# Designing a minibinder against a family 43 glycosylhydrolase

A protein surface made of strands and loops poses a problem of compensation. Its backbone groups and charged side chains already hydrogen-bond to water, so a binder must replace the bonds it displaces while fitting against the nonpolar groups among them. Our target is a family 43 glycosylhydrolase from Lachnospiraceae, possibly one domain of the full protein, and our binder has 71 residues.

Target sequence: MIKILDGDCPDPAVFREGDTFYLTYSSGPYYPGLPICSSTDLVNWKMETYAVKDFEGKEIWAPDFFKYKDNKYYIYFSGAGTNWVIWSEHIQGPWSEPIDLKVGYIDPGHVTDEEGKRYLLLSGGHIVPLAADGLSIDLEPQNTNAYDGFLSVRPGVFARGSGQAVVSEIEYRTI

Starting binder: GIKIRFEESDDGLSVQVIDADGNVRGSNSIPAETLRNSDRVLVTLEGIDPDDPSLPKSLLVDLRALPRRIR

Computed backbone of the complex, before any changes:
Amino acid sequence: MIKILDGDCPDPAVFREGDTFYLTYSSGPYYPGLPICSSTDLVNWKMETYAVKDFEGKEIWAPDFFKYKDNKYYIYFSGAGTNWVIWSEHIQGPWSEPIDLKVGYIDPGHVTDEEGKRYLLLSGGHIVPLAADGLSIDLEPQNTNAYDGFLSVRPGVFARGSGQAVVSEIEYRTI
Amino acid sequence: GIKIRFEESDDGLSVQVIDADGNVRGSNSIPAETLRNSDRVLVTLEGIDPDDPSLPKSLLVDLRALPRRIR
């Protein structure tokens, strides 16, 4: 058993696939970038690979990391005043070259709407539509509004609006 | 404050925002197909009074964090 995560892991992004958790974090100026680790217990972590070998010395921040329905792994991240995406069919790679999405702000997060259309959330409550493959901004203009931010209610649920909502209870029922 | 109610069924996940008086102020649903194919969903709440600052207009729902899973 090898213990790997003894240092700082800023801005961690984690998801679960089956019984395995996968994690990456901001690598900042350090290369290779975007270390990928795995765990089955969230305590003991194994180093798997690095998603970015070289990025012309640019810093890498604020990743979002997940597997999508097309069986590809995606990492969206901030760097050099823009936001980027890389992808791979396998955790071990090969990972794609970083694709410049040509969109500002920071802290990218992949979401969909109720109909499954892909979007990228960005700092300040900004949202931009993505093309169906997630690799470019959908150039059709969308009337997106900046907020004063999201209200965090509980891990996994955030309210969006004027910022004055007070949530007292979350109820989950299965029928 | 307000209450957020999630209700999962074979058809998907319904979402309601309920005020302190028990009235549903906004709602929508995520179809089962979208639940199976998405990790995080931005749900636009239908029926929300746009002039009421105490009500959210949308909810970001991280499906990975919910206690139930449609697979």
């Amino acid at each position: 058993m090898i213990k790997i995560l003894d240092g700082d892991c800023p801005d961690p992004a984690v998801f679960r696939e089956g019984d395995t958790f996968y994690l990456t974090y901001s690598s900042g100026p350090y290369y290779p970038g975007l270390p990928i680790c795995s765990s089955t217990d969230l305590v003991n972590w194994k180093m798997e690979t690095y998603a970015v070998k070289d990025f012309e010395g640019k810093e890498i921040w604020a990743p979002d990391f997940f597997k999508y329905k097309d069986n590809k792994y995606y990492i969206y991240f901030s760097g050099a005043g823009t936001n980027w995406v890389i992808w791979s069919e396998h955790i071990q790679g090969p990972w794609s070259e970083p694709i410049d999405l040509k969109v500002g702000y920071i802290d990218p997060g992949h979401v969909t709407d109720e109909e499954g259309k892909r979007y990228l959330l960005l700092s300040g409550g900004h949202i931009v539509p993505l093309a169906a493959d997630g690799l470019s901004i959908d150039l059709e203009p969308q009337n997106t509004n900046a907020y004063d931010g999201f209200l965090s209610v509980r891990p996994g649920v955030f309210a969006r609006g004027s910022g004055q909502a007070v949530v007292s209870e979350i109820e989950y029922r299965t029928i | 404050g307000i209450k957020i109610r999630f209700e999962e069924s074979d058809d998907g996940l319904s979402v309601q925002v309920i005020d302190a008086d028990g009235n549903v102020r906004g709602s929508n649903s995520i179809p089962a197909e979208t639940l199976r194919n998405s990790d995080r969903v931005l749900v636009t709440l239908e029926g929300i009074d746009p002039d009421d600052p105490s009500l959210p207009k949308s909810l970001l729902v991280d499906l990975r964090a919910l206690p139930r899973r449609i697979r």

Every structure here, and every outcome of stronger, weaker or unchanged binding, is a computational prediction rather than a measurement.

In the starting model, the binder's first strand pairs with the target's backbone from Val166 to Ile175. Its fourth strand pairs at target Thr112, and its fifth along target Gly156 to Arg160. Each variant is built on, and compared with, the incumbent, the best design so far. Edited residues always belong to the binder.

## 1. Positions 38 and 68

Changing serine 38 to lysine and arginine 68 to leucine ranks far lower than the starting design. Ser38 hydrogen-bonds to target Thr112, while Arg68 only grazes target Tyr172. The variant has no reliable pose to inspect. A long lysine may be unable to replace serine's short-range bond, but either edit could be responsible.

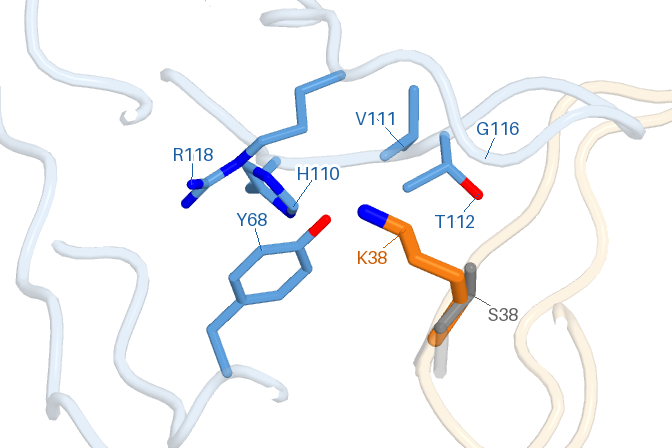
Serine 38 to lysine, overlaid on the earlier pose near target His110, Val111 and Thr112, with the old side chain gray, the new one orange and target residues blue. In every panel, a dashed line is a polar contact in that particular model; only those that persist from model to model count as bonds in the text.

## 2. Positions 58 and 60

With serine 58 to glycine and leucine 60 to methionine, the design ranks lower. Both original residues pair with the target's backbone, at Arg160 and Phe158 respectively, and Leu60 also rests against target Val111 and Leu121. The new placement is uncertain. Glycine loosens a strand and methionine is more flexible than leucine, so both might weaken this edge.

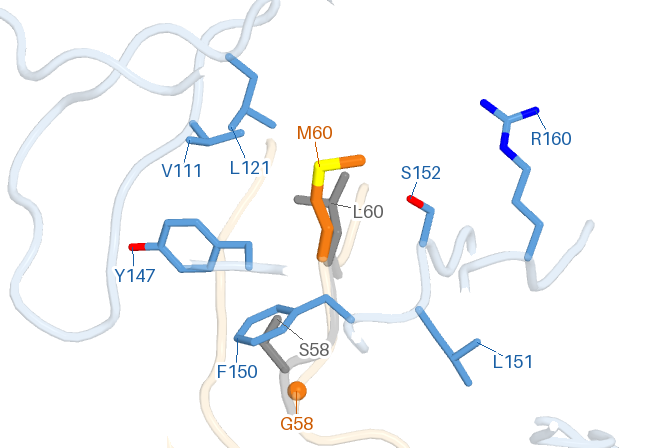
Leucine 60 to methionine and serine 58 to glycine, with target Val111, Leu121, Phe150 and Arg160.

## 3. Positions 4 and 53

Isoleucine 4 to lysine, together with proline 53 to glycine, also ranks lower. Lys4 keeps the backbone bonds to target Glu169 and Glu171 but trades target Val167 for Ser168. Gly53 gives up proline's faint contacts. The pose shifts, and binder Ile2 loses its backbone pairing. A charge beside nonpolar Val167 plausibly disturbs this end of the strand.

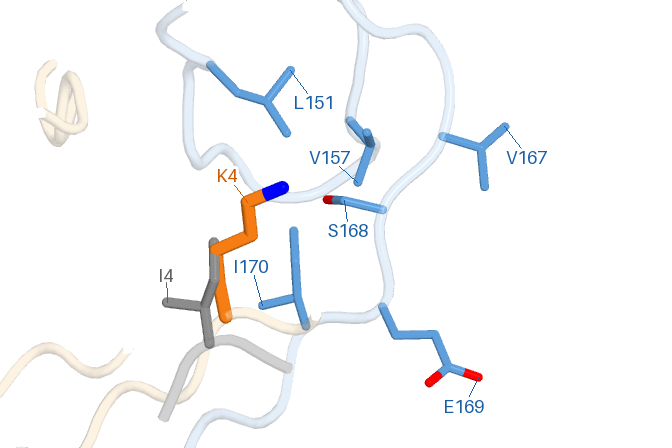
Isoleucine 4 to lysine, near target Val167, Ser168 and Ile170.

## 4. Positions 37 and 58

The variant carrying asparagine 37 to tyrosine and serine 58 to glutamine ranks higher and becomes the incumbent. Asn37, in the binder's helix, touches target Lys69, whereas Tyr37 reaches target Tyr68 as well. An aromatic ring suits both a neighboring ring and lysine's hydrocarbon stem. Binder Glu33 gains a salt bridge to that lysine, although binder Thr34 lets go of target Glu114. Gln58 has no persistent contact in this model, so tyrosine offers the more visible explanation, but its effect is not isolated.

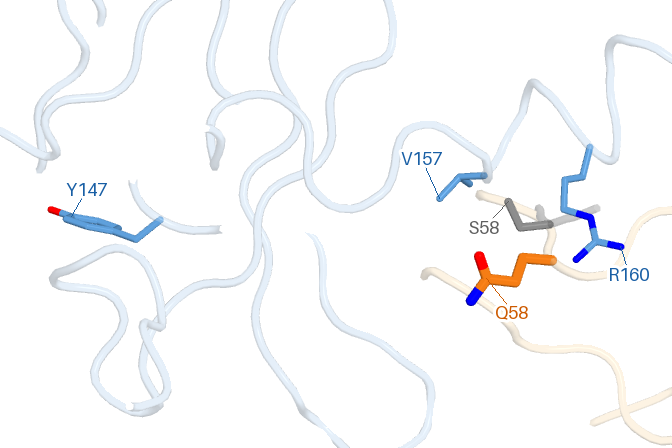
Serine 58 to glutamine, with target Tyr147, Val157 and Arg160.

## 5. Positions 37 and 41

Tyrosine 37 to phenylalanine plus valine 41 to aspartate ranks far lower. No dependable pose emerges. Val41 lies against target Asp113, so aspartate there could bring like charges together. Phenylalanine keeps the ring that meets target Tyr68 and Lys69, and this pair cannot tell us whether the lost hydroxyl matters.

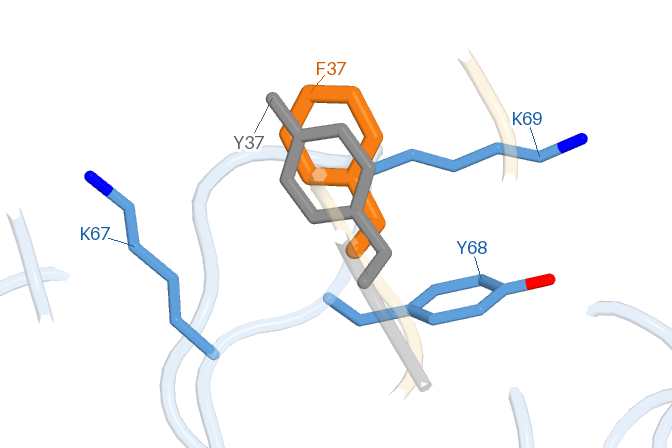
Tyrosine 37 to phenylalanine, beside target Lys67, Tyr68 and Lys69.

## 6. Position 57

On its own, lysine 57 to tyrosine ranks lower. Lys57 scarcely reaches target Arg160, while the tyrosine lies against target Gly149 and Phe150 and hydrogen-bonds to the backbone of target Gly163. Elsewhere some contacts form, but binder Ile4 leaves target Val167 and the bridge from binder Glu33 to target Lys69 disappears. The contacts do not clearly explain the decline, and they show that a richer local fit need not improve predicted binding.

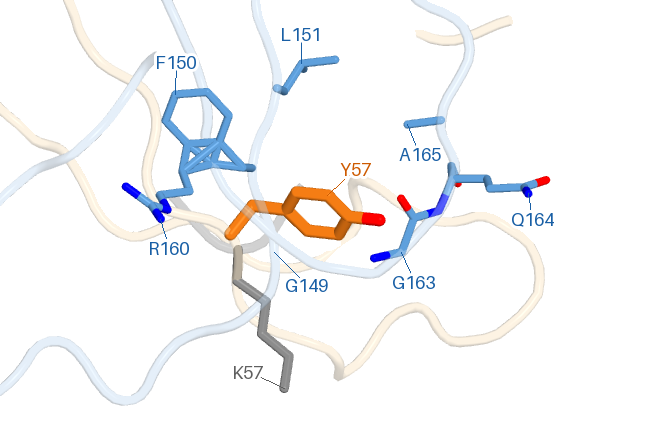
Lysine 57 to tyrosine, among target Gly149, Phe150, Arg160 and Gly163.

## 7. Positions 3 and 8

Editing lysine 3 to glutamine and glutamate 8 to isoleucine gives a lower-ranking variant. Lys3 forms salt bridges with target Glu169 and Glu171. Glu8 hydrogen-bonds to target Tyr172 and pairs with the backbone of target Arg173 and Ile175. Neither replacement holds a lasting contact, and the pose moves. Glutamine lacks the charge and isoleucine the hydrogen-bonding side chain, which may leave the strand less firmly aligned.

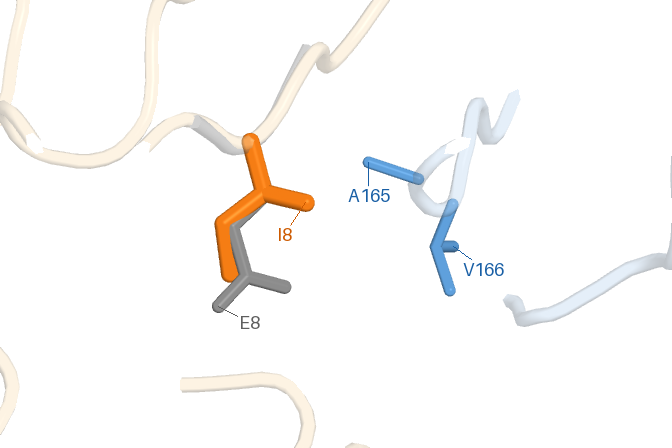
Glutamate 8 to isoleucine, with the old binder overlaid on the new pose near target Ala165 and Val166.

## 8. Positions 34 and 61

Threonine 34 to isoleucine with valine 61 to isoleucine ranks higher, and both edits carry forward. Thr34 only skims the target, but Ile34 settles against target Glu114, Glu115 and Gly116. Even an acidic loop offers backbone and methylene groups for a nonpolar side chain to cover. Ile61 adds a slight touch on target Gly156 where valine had no stable contact, and it may also contribute.

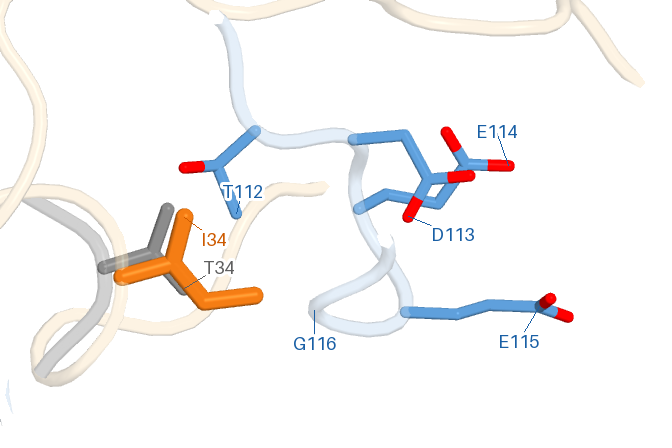
Threonine 34 to isoleucine, along the target segment from Thr112 to Gly116.

## 9. Positions 28 and 33

The pairing of asparagine 28 to arginine and glutamate 33 to tryptophan ranks lower. Arg28 replaces a hydrogen bond to target Glu114 with a salt bridge, and Trp33 covers target Lys69 and Gly116, where glutamate made little contact. However, binder Ile34 loses its hold on the target's acidic loop. The larger side chains may crowd it out.

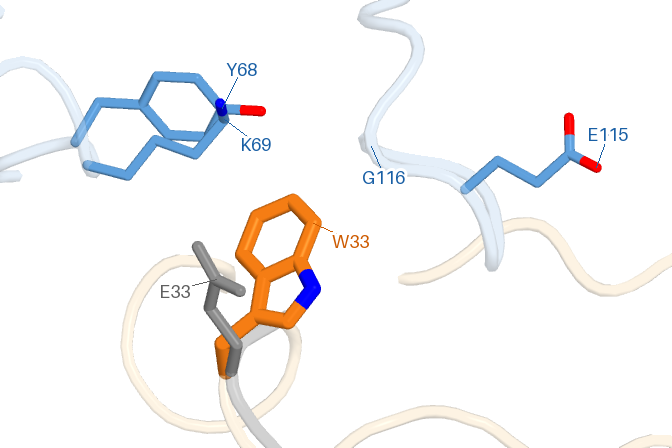
Glutamate 33 to tryptophan, near target Tyr68, Lys69, Glu115 and Gly116.

## 10. Position 67

A single edit, proline 67 to glycine, ranks higher and gives a new incumbent. Proline sits against target Tyr172, which glycine hardly touches. Binder Ile30 and Pro31 now meet target Glu114, and binder Arg40 meets target His110, while several contacts lapse, including that of binder Leu13 with target Tyr172. Glycine's backbone freedom may let the binder settle differently, since the local contact alone does not explain the gain.

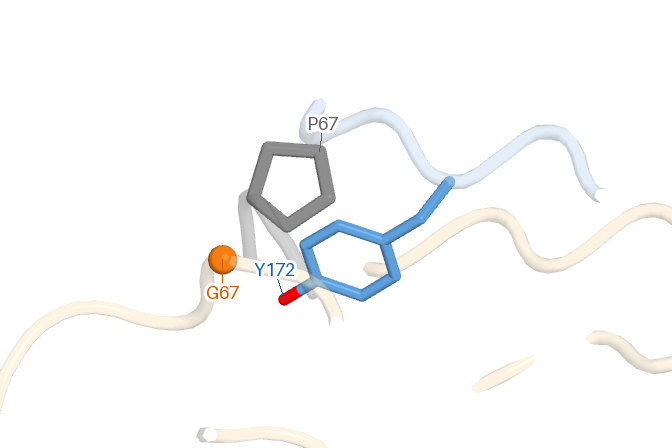
Proline 67 to glycine, beside target Tyr172.

## 11. Position 52

Aspartate 52 to glutamate ranks about level with the incumbent, which stays. The backbone hydrogen bonds from binder residues 50 and 52 to target Ser162 vanish, and Glu52 merely brushes target Gly161. Binder Gln58 gains contact with target Arg160. Either these changes offset each other or those loop bonds add little to predicted binding.

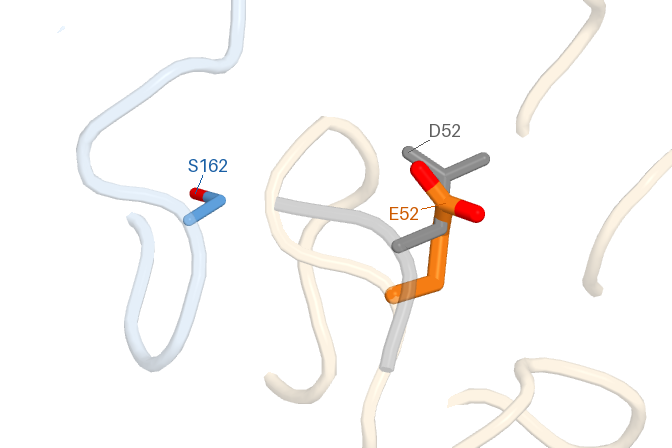
Aspartate 52 to glutamate, near target Ser162.

## 12. Positions 38 and 70

Serine 38 to alanine, combined with isoleucine 70 to leucine, ranks lower. Alanine has no hydroxyl to bond with target Thr112. Ile70 occupies a nonpolar patch formed by the target's Val14, Phe15, Phe21 and Leu42, and the differently branched leucine misses Phe15. Either loss could account for the result.

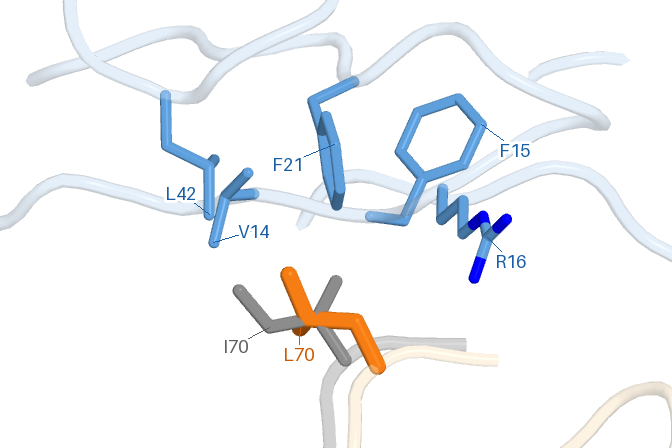
Isoleucine 70 to leucine, with target Val14, Phe15, Phe21 and Leu42.

## 13. Positions 38 and 43

When the edits are serine 38 to asparagine and valine 43 to lysine, the variant ranks far lower. The binder adopts a different pose, in which neither residue stays in contact with the target. Ser38's bond to target Thr112 is gone, and although Val43 lies near target Glu114, lysine forms no salt bridge there. Suitable chemistry presumably also needs suitable geometry.

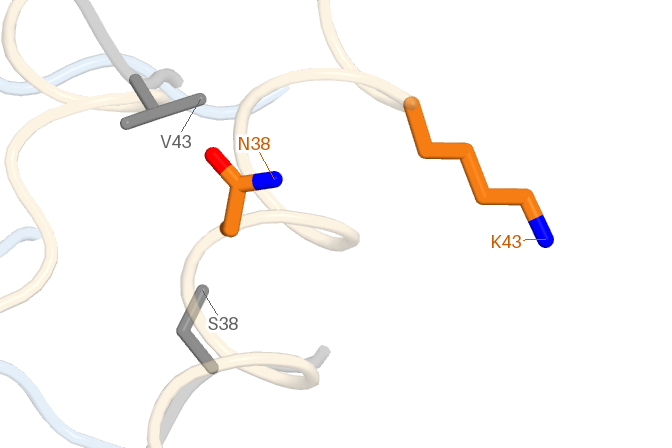
Serine 38 to asparagine and valine 43 to lysine, with the old binder overlaid on the new pose and no target residue close enough to draw.

## 14. Positions 4 and 68

Isoleucine 4 to leucine and arginine 68 to asparagine together rank far lower. Leu4 preserves the backbone pairing and the contact with target Val167, and adds target Val153. The shorter Asn68 loses arginine's contact with target Tyr172, while binder Ile30 and Pro31 leave target Glu114. Both replacements of Arg68 occur in much poorer variants, which hints that it matters, though neither is tested alone.

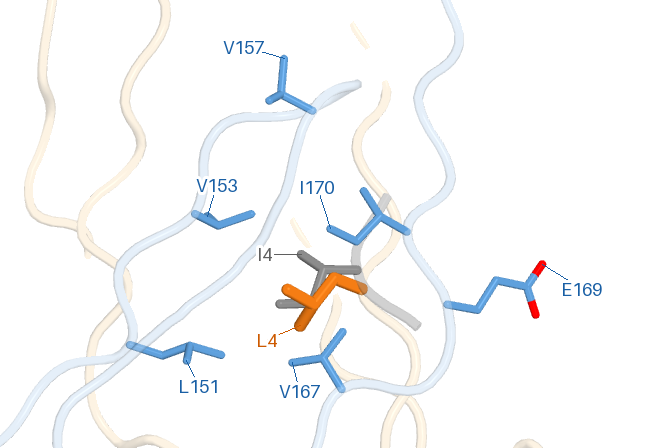
Isoleucine 4 to leucine, among target Val153, Val157, Val167 and Ile170.

## 15. Positions 34 and 38

With isoleucine 34 to valine and serine 38 to alanine, the design ranks far lower. Ile34 fits against target Thr112, Glu114 and Gly116, which the shorter valine only skirts. Alanine again removes the hydrogen bond to target Thr112. Trimming both side chains probably loosens the same stretch of interface.

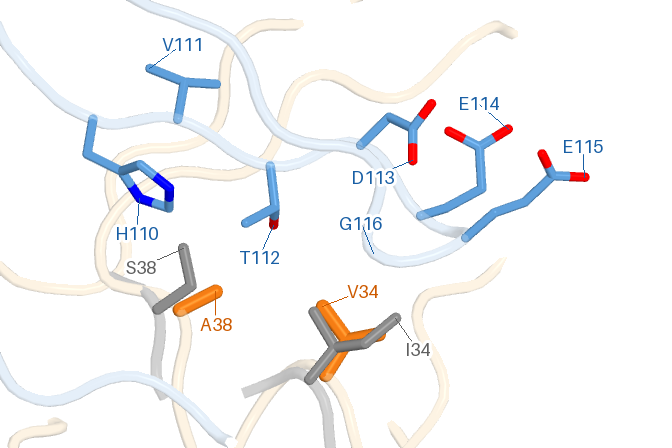
Isoleucine 34 to valine and serine 38 to alanine, facing target Thr112, Asp113, Glu114 and Gly116.

## 16. Positions 53 and 62

Proline 53 to aspartate alongside aspartate 62 to glutamate ranks far lower. Pro53 makes a backbone bond with target Gln164, and Asp62 makes one with target Gly156. Both disappear as the pose shifts. Glu62 reaches target Arg154 instead, but the new salt bridge apparently cannot repay what is lost.

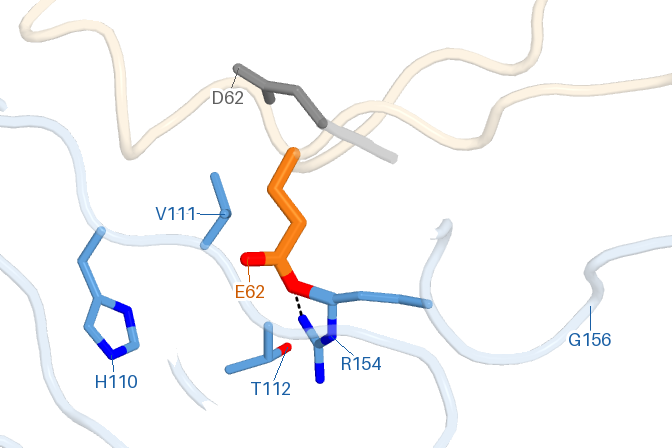
Aspartate 62 to glutamate, near target Arg154 and Gly156.

## 17. Positions 6 and 55

The variant with phenylalanine 6 to isoleucine and leucine 55 to glutamine ranks far lower. Phe6 lies against target Ile170 and Tyr172 within the paired strand, whereas Leu55 is marginal to the interface. The variant cannot be placed with confidence. Isoleucine may fail to fill the ring's space, or glutamine may disturb the binder's own fold.

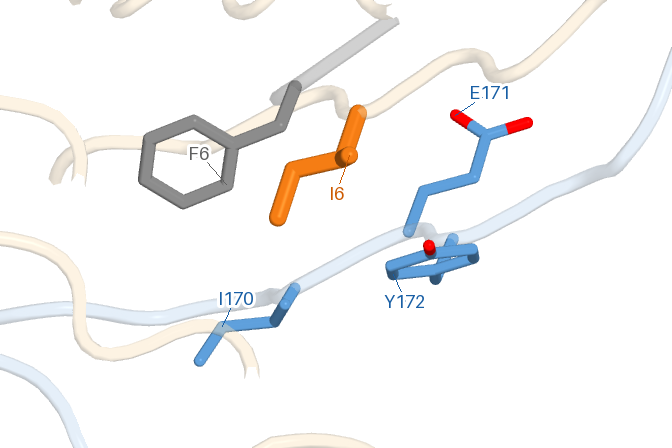
Phenylalanine 6 to isoleucine, with target Ile170, Glu171 and Tyr172.

## 18. Positions 6 and 53

Phenylalanine 6 to arginine with proline 53 to glutamine likewise ranks far lower. Arg6 retains the backbone pairing and touches target Tyr172, but loses target Ile170. Gln53 drops the backbone bond to target Gln164, and the binder's neighboring bonds to target Ser162 go too. Both results at position 6 fit a preference for an aromatic ring, though each includes a second edit.

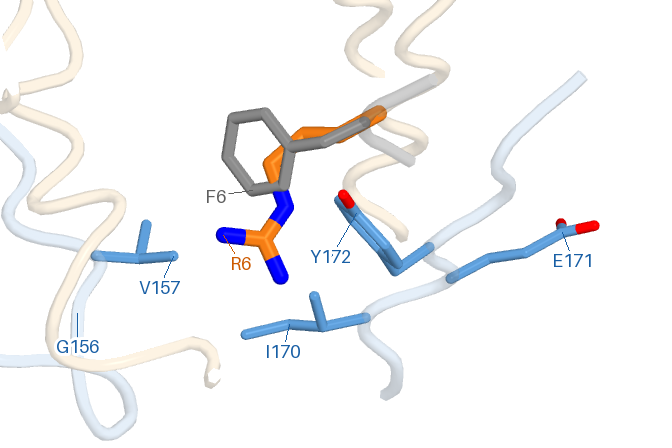
Phenylalanine 6 to arginine, near target Val157, Ile170 and Tyr172.

## What this target wants from a binder

The best design is variant 10, which carries Ile34, Tyr37, Gln58, Ile61 and Gly67. It ranks far higher than the start, and its interface is predicted with confidence.

Final binder: GIKIRFEESDDGLSVQVIDADGNVRGSNSIPAEILRYSDRVLVTLEGIDPDDPSLPKQLLIDLRALGRRIR

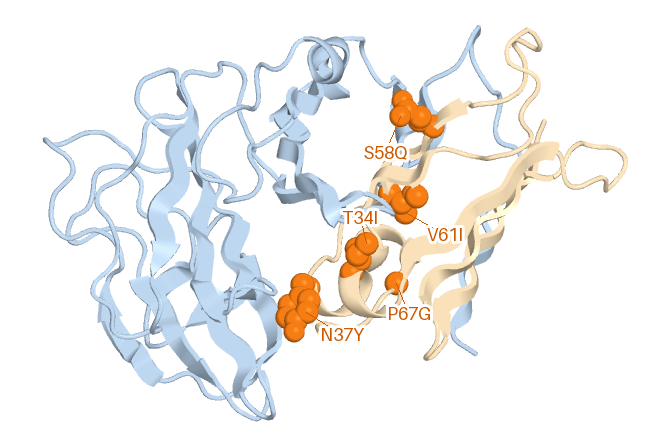
The final complex, with the target pale blue, the binder pale orange and the side chains that differ from the start as orange spheres.

The predictions favor a binder that keeps its backbone paired with the target along Val166 to Ile175, Gly156 to Arg160 and Thr112 to Glu114. On the first strand, they favor nonpolar Ile4 against target Val167 and aromatic Phe6 against target Ile170 and Tyr172. Around these, binder Lys3 complements target Glu171, and binder Glu8 hydrogen-bonds to target Tyr172.

In and beside the helix, the favored side chains are a branched, nonpolar Ile34 over the target's acidic loop, an aromatic Tyr37 at target Tyr68 and Lys69, and a small hydroxyl, Ser38, for target Thr112. Binder Leu60 and Ile70 cover nonpolar patches, and in the final model binder Gln58 touches target Phe150 and hydrogen-bonds to target Arg160. Flexible glycine is preferred to proline at position 67, the only gain traced to a single edit. The other preferences are inferred from paired edits and modelled contacts.

The predictions disfavor charge at binder positions 4 and 6, an acid facing target Asp113, and replacement of binder Ser38, Pro53 or Arg68, with the same caution about paired edits. They also argue against adding bulky side chains or salt bridges at the expense of existing packing and backbone pairing.